Researcher: The target is a TIGR02584 family CRISPR-associated protein from Alteromonadales: MKHILLSAIGSHPQLITETLYDLYAAGKPHPDEIYVITTLDSVKKLKQGLLADGQLAKFEAHYSRQAAIINDNHIWVIEDSVGRPAFDAKNAQEQIAMADFITCKVYALTSRDDVAVHASVSGGRKTMAFYLGYAMSLLGRKQDELSHVFVN

The starting design is a 90-residue minibinder: SPAIHPEPSDAELKRDPDDGGAPYIEFDLAMMNDDRVVYEFRAIARERDGRYFAEIYDADVDPHGDGEEAAEAETAEVPLALFQQVFAAL

This is the structural model for those sequences.
Amino acid sequence: MKHILLSAIGSHPQLITETLYDLYAAGKPHPDEIYVITTLDSVKKLKQGLLADGQLAKFEAHYSRQAAIINDNHIWVIEDSVGRPAFDAKNAQEQIAMADFITCKVYALTSRDDVAVHASVSGGRKTMAFYLGYAMSLLGRKQDELSHVFVN
Amino acid sequence: SPAIHPEPSDAELKRDPDDGGAPYIEFDLAMMNDDRVVYEFRAIARERDGRYFAEIYDADVDPHGDGEEAAEAETAEVPLALFQQVFAAL
């Protein structure tokens, strides 16, 4: 079974490692791969923390976890059907793009029998949390889970 | 069996005295995984001139609280189809 963390997140990369700590403390598997869904206004700060500053690697070394796969191809900025990125998703067109994008990504992952999806809401837009939760309610299987990390 | 599901509750149809008595729906929405609350929001849904809006607060906030500064809502204009899909359980 391949374990995938799918995180809908704002600009605070530490919420990823907080989610991973919650998995560790619950005795749940560390993910093999991490995918992140975010908006254009958040992506630069998020990439800096996750990829350049090594926050994930420090967590994994401290808790003796195998390195999860995450790179630029795993950090997804929400896009509409013609590839236009959602900046902050405050308008109806960007809300449509967000809901469709999240549903499509959840569908692709939950269509795989060899994958267990842990979906996590970690800050960002509250409407993003709605859409992720509804996608998981429609498409999630018995091996799939939903969690939330509060912003401090 | 996956038990990820929405549970709306405490839905009330209200009238906004500061907006000519315009109607809105105020409700709580919990996203569940089995019997565990994963997250919960308090929301206000409004229609104005054929446009639909969601104002979303943390679950423990009173959107109308007299003794607190107005809590910041996350406000978004949403299309009717998404409004109906998300809030159809009301």

How does it sit on the target?

Modeller: Every structure and binding outcome here is predicted by a model, not measured. Binder I4, M31 and V38 cover a patch around target M136 and L146, while binder L29, F41 and I56 gather around target F130. Binder D58 and E74 form salt bridges with target K126 and R125, respectively.

Researcher: Binder I4 lies against target M136, S137, E145 and L146. Evaluate the effect of I4W on affinity.

Modeller: Predicted affinity decreases, so the start remains the working design. Tryptophan keeps those neighbours and also reaches target G140 and D144. The double ring may be too bulky to settle comfortably there.

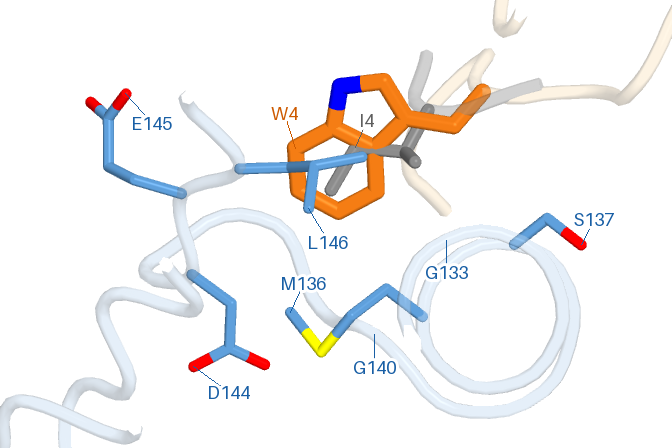
Binder I4W, with the old side chain gray, the new one orange, and target residues including M136, S137 and L146 blue. These views use one predicted model apiece and draw its polar contacts as dashes; only those that persist from model to model count as bonds in the text.

Researcher: Binder Y39, on a strand, touches target A129 and H148 and hydrogen-bonds to the A129 backbone. Helical E72 has no stable target contact. Tighter or looser after Y39F+E72D?

Modeller: Much tighter in the prediction, and this becomes the working design. F39 keeps both neighbours and adds target V121, while D72 stays clear. Binder S1 gains backbone hydrogen bonds to target M136, S137 and G140, and binder E74 loses its salt bridge. Shedding the hydroxyl may suit a largely nonpolar spot, but neither substitution can be credited alone.

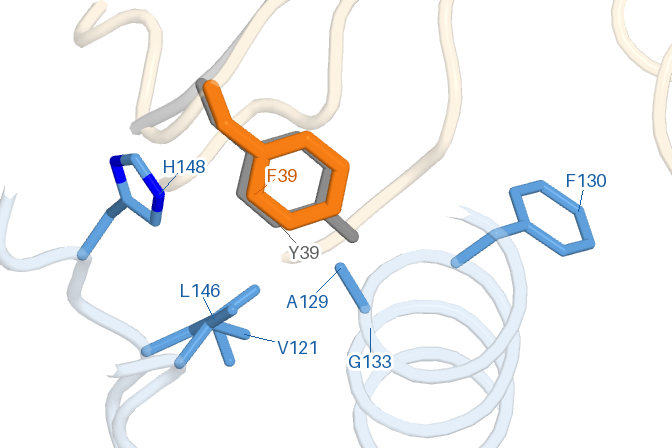
Binder Y39F with target V121, A129, F130 and H148.

Researcher: Binder Y57, on a strand, grazes target K126, and loop residue V78 meets target Q95. Is my colleague right that Y57Q+V78L binds more poorly?

Modeller: No, predicted binding is comparable, and neither is kept. The binder shifts and loses its S1 bonds. The Q57 backbone hydrogen-bonds to target K126, and L78 just brushes target F130. Gains and losses may cancel.

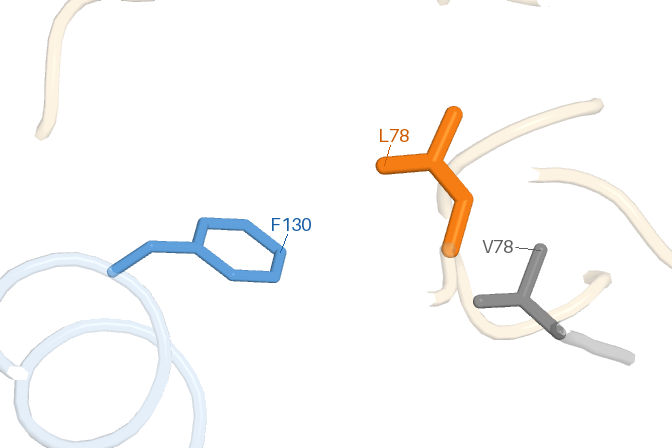
Binder V78L beside target F130, with the old binder laid onto the new pose.

Researcher: Binder A54 is a strand residue without lasting target contact. What does A54L do to affinity?

Modeller: Computed affinity falls sharply, so alanine stays. Leucine reaches target F130, but the binder's S1 bonds disappear. The larger side chain may crowd the existing packing around that ring.

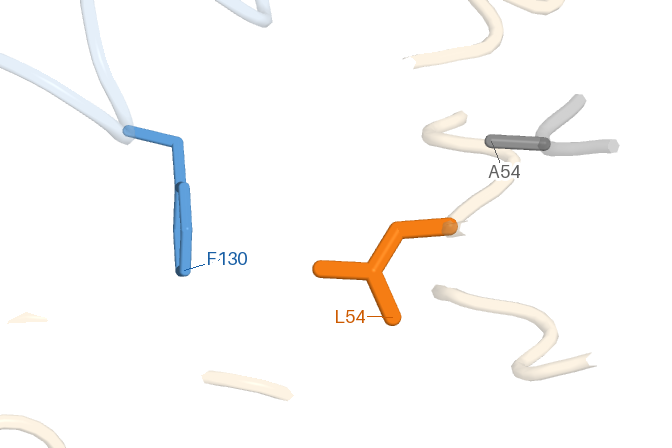
Binder A54L beside target F130.

Researcher: Back to binder I4, against target M136, S137, E145 and L146. Tighter or looser with I4Y?

Modeller: Far looser, the model predicts, so isoleucine stays. Tyrosine forms hydrogen bonds with target S137 and L146 but gives up M136 and E145, and the binder's S1 bonds go too. Accommodating the hydroxyl may pull the ring out of useful nonpolar packing.

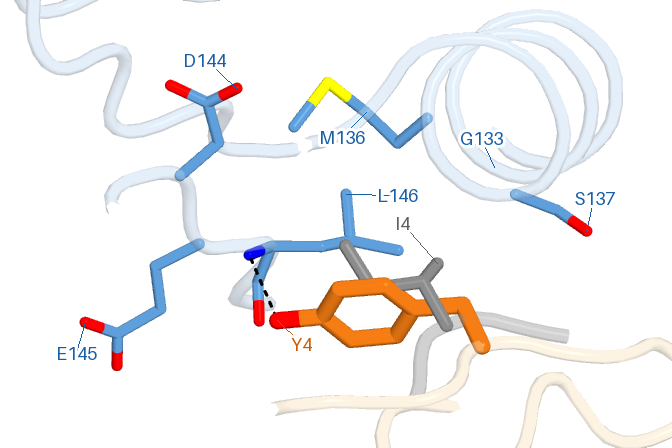
Binder I4Y with target M136, S137, E145 and L146.

Researcher: Binder V78 meets target Q95, and helical V86 rests on target F130. My colleague expects V78G+V86W to bind more poorly. Do you agree?

Modeller: Yes, predicted binding is much weaker, and the pair is dropped. The binder moves, losing its S1 bonds, and both new residues only skim the target. Glycine may loosen the loop, or tryptophan may not fit; this variant cannot separate the two.

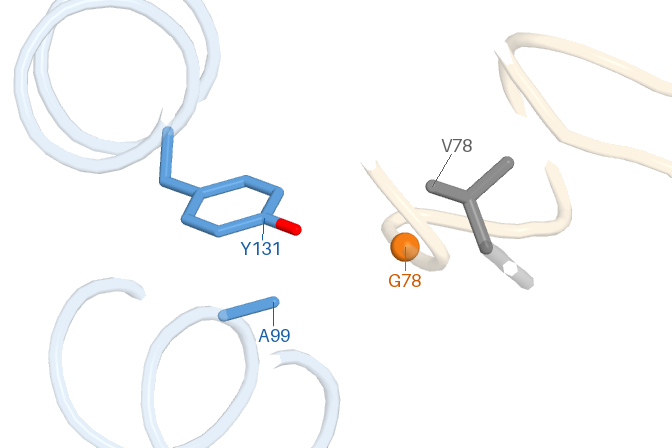
Binder V78G with target A99 and Y131, the old binder superimposed on the new pose.

Researcher: Binder F87 sits in a helix, with no persistent target contact. Evaluate F87Q.

Modeller: Predicted affinity increases, and F87Q joins the working design. Q87 also stays off the target, but the pose shifts: binder P6 meets target Y134, binder F41 and I56 engage target F130, and the S1 bonds are lost. The benefit seems indirect, since no contact at position 87 explains it.

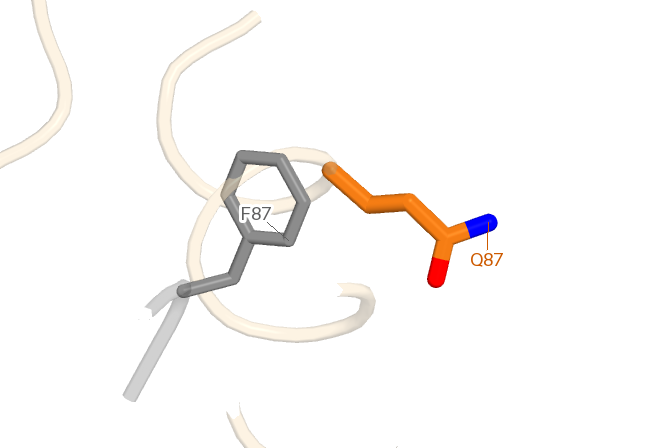
Binder F87Q, with the old binder laid onto the new pose and no target residue near enough to draw.

Researcher: Binder N33, on a strand, hydrogen-bonds to the backbone of target L146. Tighter or looser after N33D?

Modeller: Neither, really, in the prediction, so N33 stays. Aspartate only brushes target E145 and L146, and binder R36 loses a salt bridge to that glutamate. The asparagine's hydrogen bond appears dispensable.

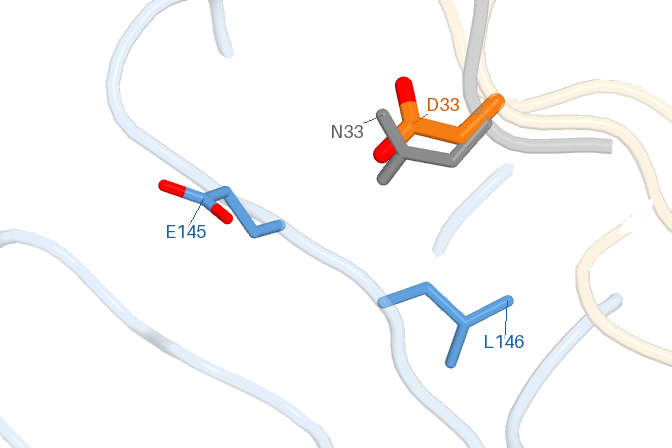
Binder N33D with target E145 and L146.

Researcher: Binder G20 lies in a loop with no regular target partner. Does G20N weaken binding, as my colleague thinks?

Modeller: No, modelled binding is comparable, and glycine stays. Binder D58 gains some packing against target K126, but N20 remains off the interface, which probably explains the indifference.

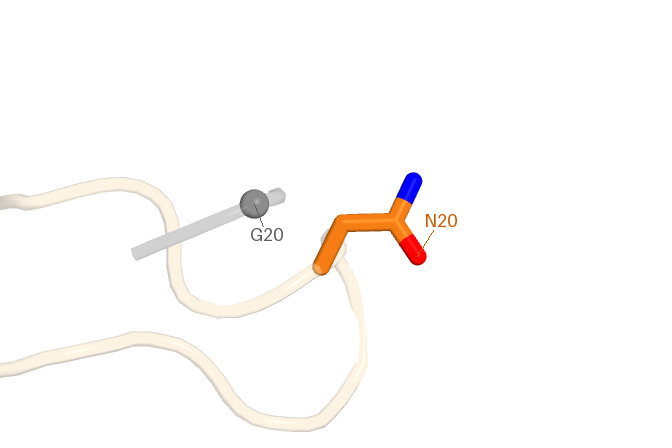
Binder G20N, with no target residue close enough to show.

Researcher: Binder Y57 grazes target K126, and loop residue D58 forms a salt bridge with it. How does Y57D+D58W affect affinity?

Modeller: Predicted affinity drops greatly, and the working design stands. The model cannot place this variant reliably, so there are no new contacts to interpret. Losing the salt bridge is a plausible cause, though either substitution could contribute.

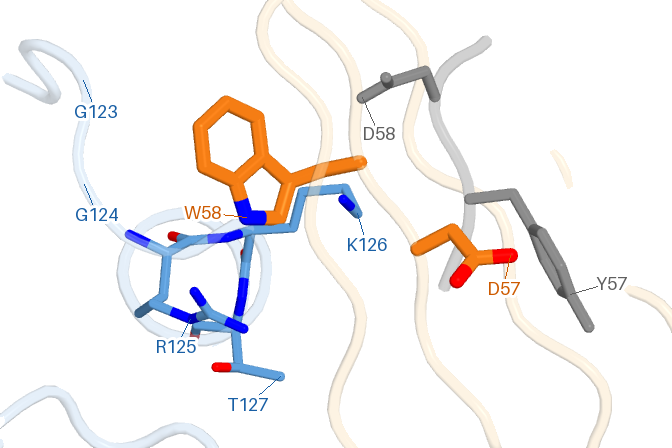
Binder Y57D+D58W laid onto the earlier design's pose, near target R125, K126 and T127.

Researcher: Binder I4 still contacts target M136, S137, E145 and L146. Tighter or looser with I4F?

Modeller: Neither, by the prediction, so I4 is retained. Phenylalanine holds those contacts and adds target G140 and D144, just as tryptophan does. The site seems to accept a plain ring, while a larger or hydroxyl-bearing one carries a cost.

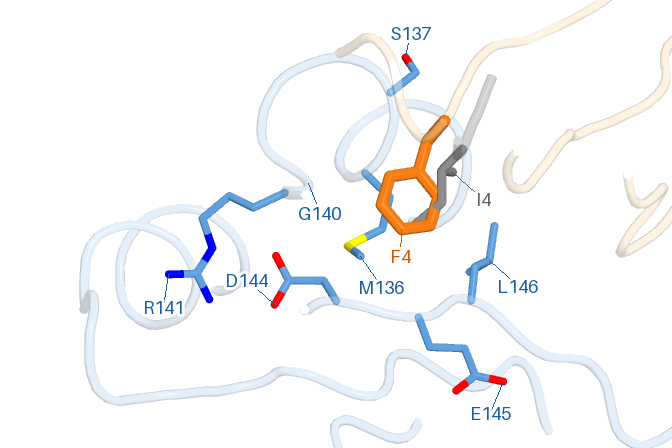
Binder I4F with target M136, S137, G140, D144, E145 and L146.

Researcher: Binder N33 bonds to the target's L146 backbone, and V78 now rests on target F130. My colleague suspects N33L+V78I binds more poorly. Is that so?

Modeller: Yes, it is predicted to be weaker, and neither is kept. I78 still meets target F130, but L33 cannot make the side-chain hydrogen bond, and binder R36 loses its links to target E145 and L146. Those combined polar losses may outweigh new contacts from binder A59 and V61, although I78 could share the blame.

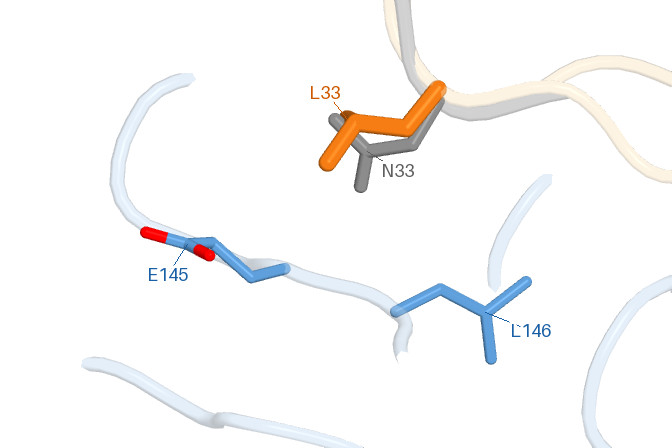
Binder N33L with target E145 and L146.

Researcher: Binder I4 occupies the patch around target M136, and strand residue L29 touches target F130. Evaluate I4N+L29Y.

Modeller: Computed affinity decreases steeply, so both are discarded. No dependable binding arrangement emerges. Adding polar groups at two nonpolar contacts probably hurts, but their separate effects are unknown.

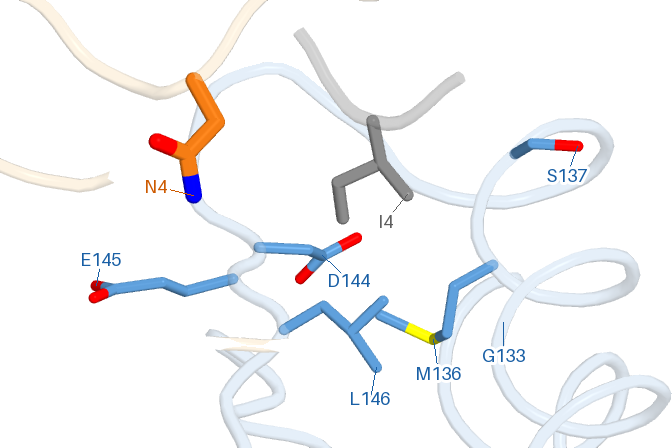
Binder I4N, with the variant laid onto the earlier design's pose near target M136, S137 and L146.

Researcher: Binder E74, on a strand, touches target Q95, forms salt bridges with R125 and K126, and hydrogen-bonds to T127 and the backbone of K126 and T127. Tighter or looser after E74G?

Modeller: Much looser in the model, so E74 stays. Glycine scarcely reaches target R125 and T127. Farther away, binder I4 loses most of its packing as P2 moves in. The glutamate's polar network probably helps hold the whole binder in position.

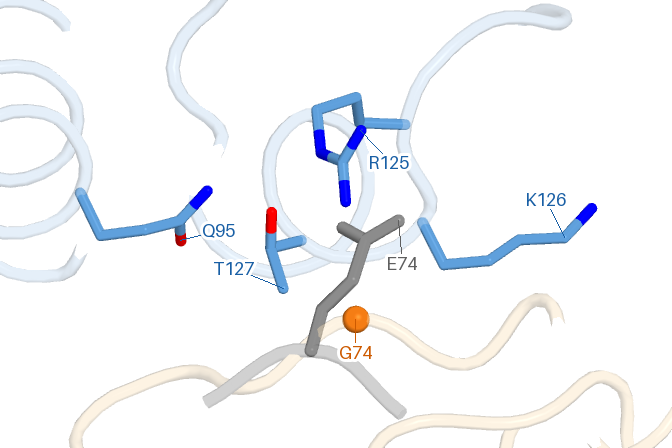
Binder E74G with target Q95, R125, K126 and T127.

Researcher: Binder L82, in a helix, lies against target F130 and Y134. My colleague thinks L82W binds more poorly. Your opinion?

Modeller: No, expected binding is comparable, and leucine stays. Tryptophan touches the same pair, while binder P6 loses target Y134 and binder M31 gains target L146. There appears to be room for extra bulk, but no reward.

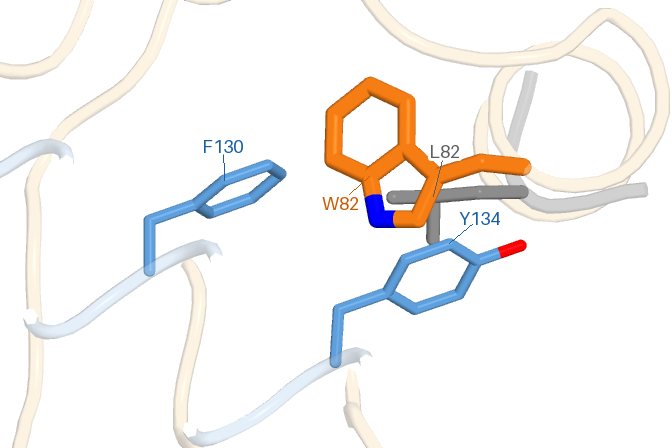
Binder L82W with target F130 and Y134.

Researcher: Binder L29 contacts target F130. What is the effect of L29M?

Modeller: There is no discernible effect on predicted affinity, so L29 remains. Methionine makes no lasting target contact, and binder F41 loses target K126 and A129. Direct contact from position 29 therefore seems optional.

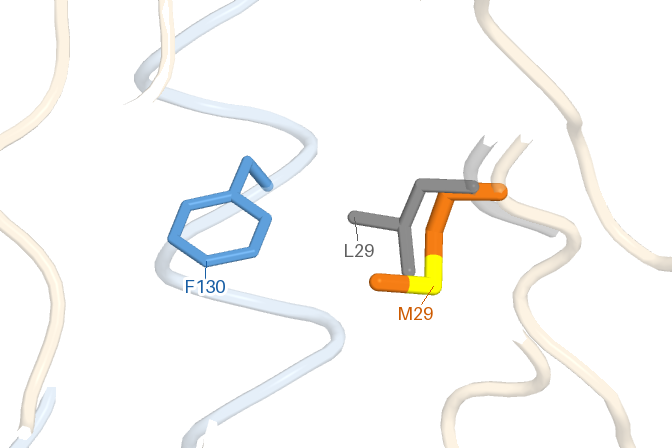
Binder L29M beside target F130.

Researcher: Binder D58 pairs with target K126, and L82 rests on target F130 and Y134. Tighter or looser after D58Y+L82T?

Modeller: Far looser, as predicted, and neither is adopted. Y58 lies against target K126 and H148 without a salt bridge, T82 loses touch with the target, and binder A76 leaves target F130. The lost charge pair, the lost hydrophobic packing or both may be responsible.

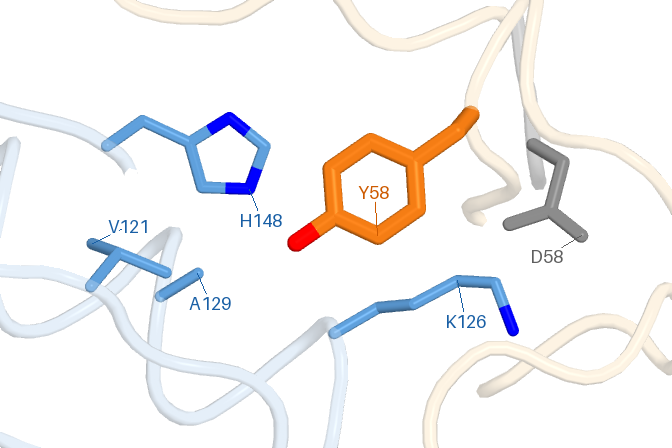
Binder D58Y with target V121, K126, A129 and H148.

Researcher: Which design comes out best overall?

Modeller: The one carrying Y39F+E72D+F87Q, which has a confidently modelled interface and is predicted to bind far better than the start: SPAIHPEPSDAELKRDPDDGGAPYIEFDLAMMNDDRVVFEFRAIARERDGRYFAEIYDADVDPHGDGEEAADAETAEVPLALFQQVQAAL

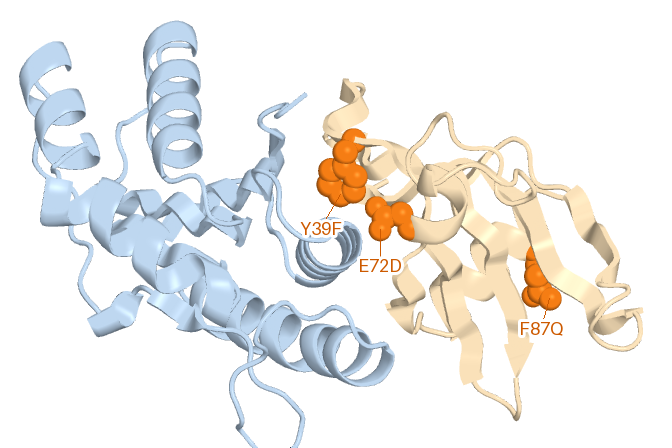
The final complex, with the target pale blue, the binder pale orange, and the side chains changed by Y39F+E72D+F87Q as orange spheres.

Researcher: What does this target want from a binder?

Modeller: The predictions favor nonpolar packing flanked by acidic anchors. Binder position 4 suits isoleucine or phenylalanine against target M136 and L146. Binder F39, F41, I56, V78 and L82 form a hydrophobic surface around target F130, with leucine or tryptophan at 82 also covering target Y134. Target R125, K126 and T127 call for glutamate at binder 74 and probably aspartate at 58, though the evidence for 58 comes only from paired substitutions. Binder F39 and D72 are favored together, as is glutamine at 87, away from the interface.

On the binder, the predictions discourage tryptophan or tyrosine at 4, leucine at 54 and glycine at 74. Less certainly, they argue against stripping the hydrophobic side chains from 78 or 82, or losing the N33 and R36 hydrogen bonds together. Touching more of the target does not by itself improve predicted binding.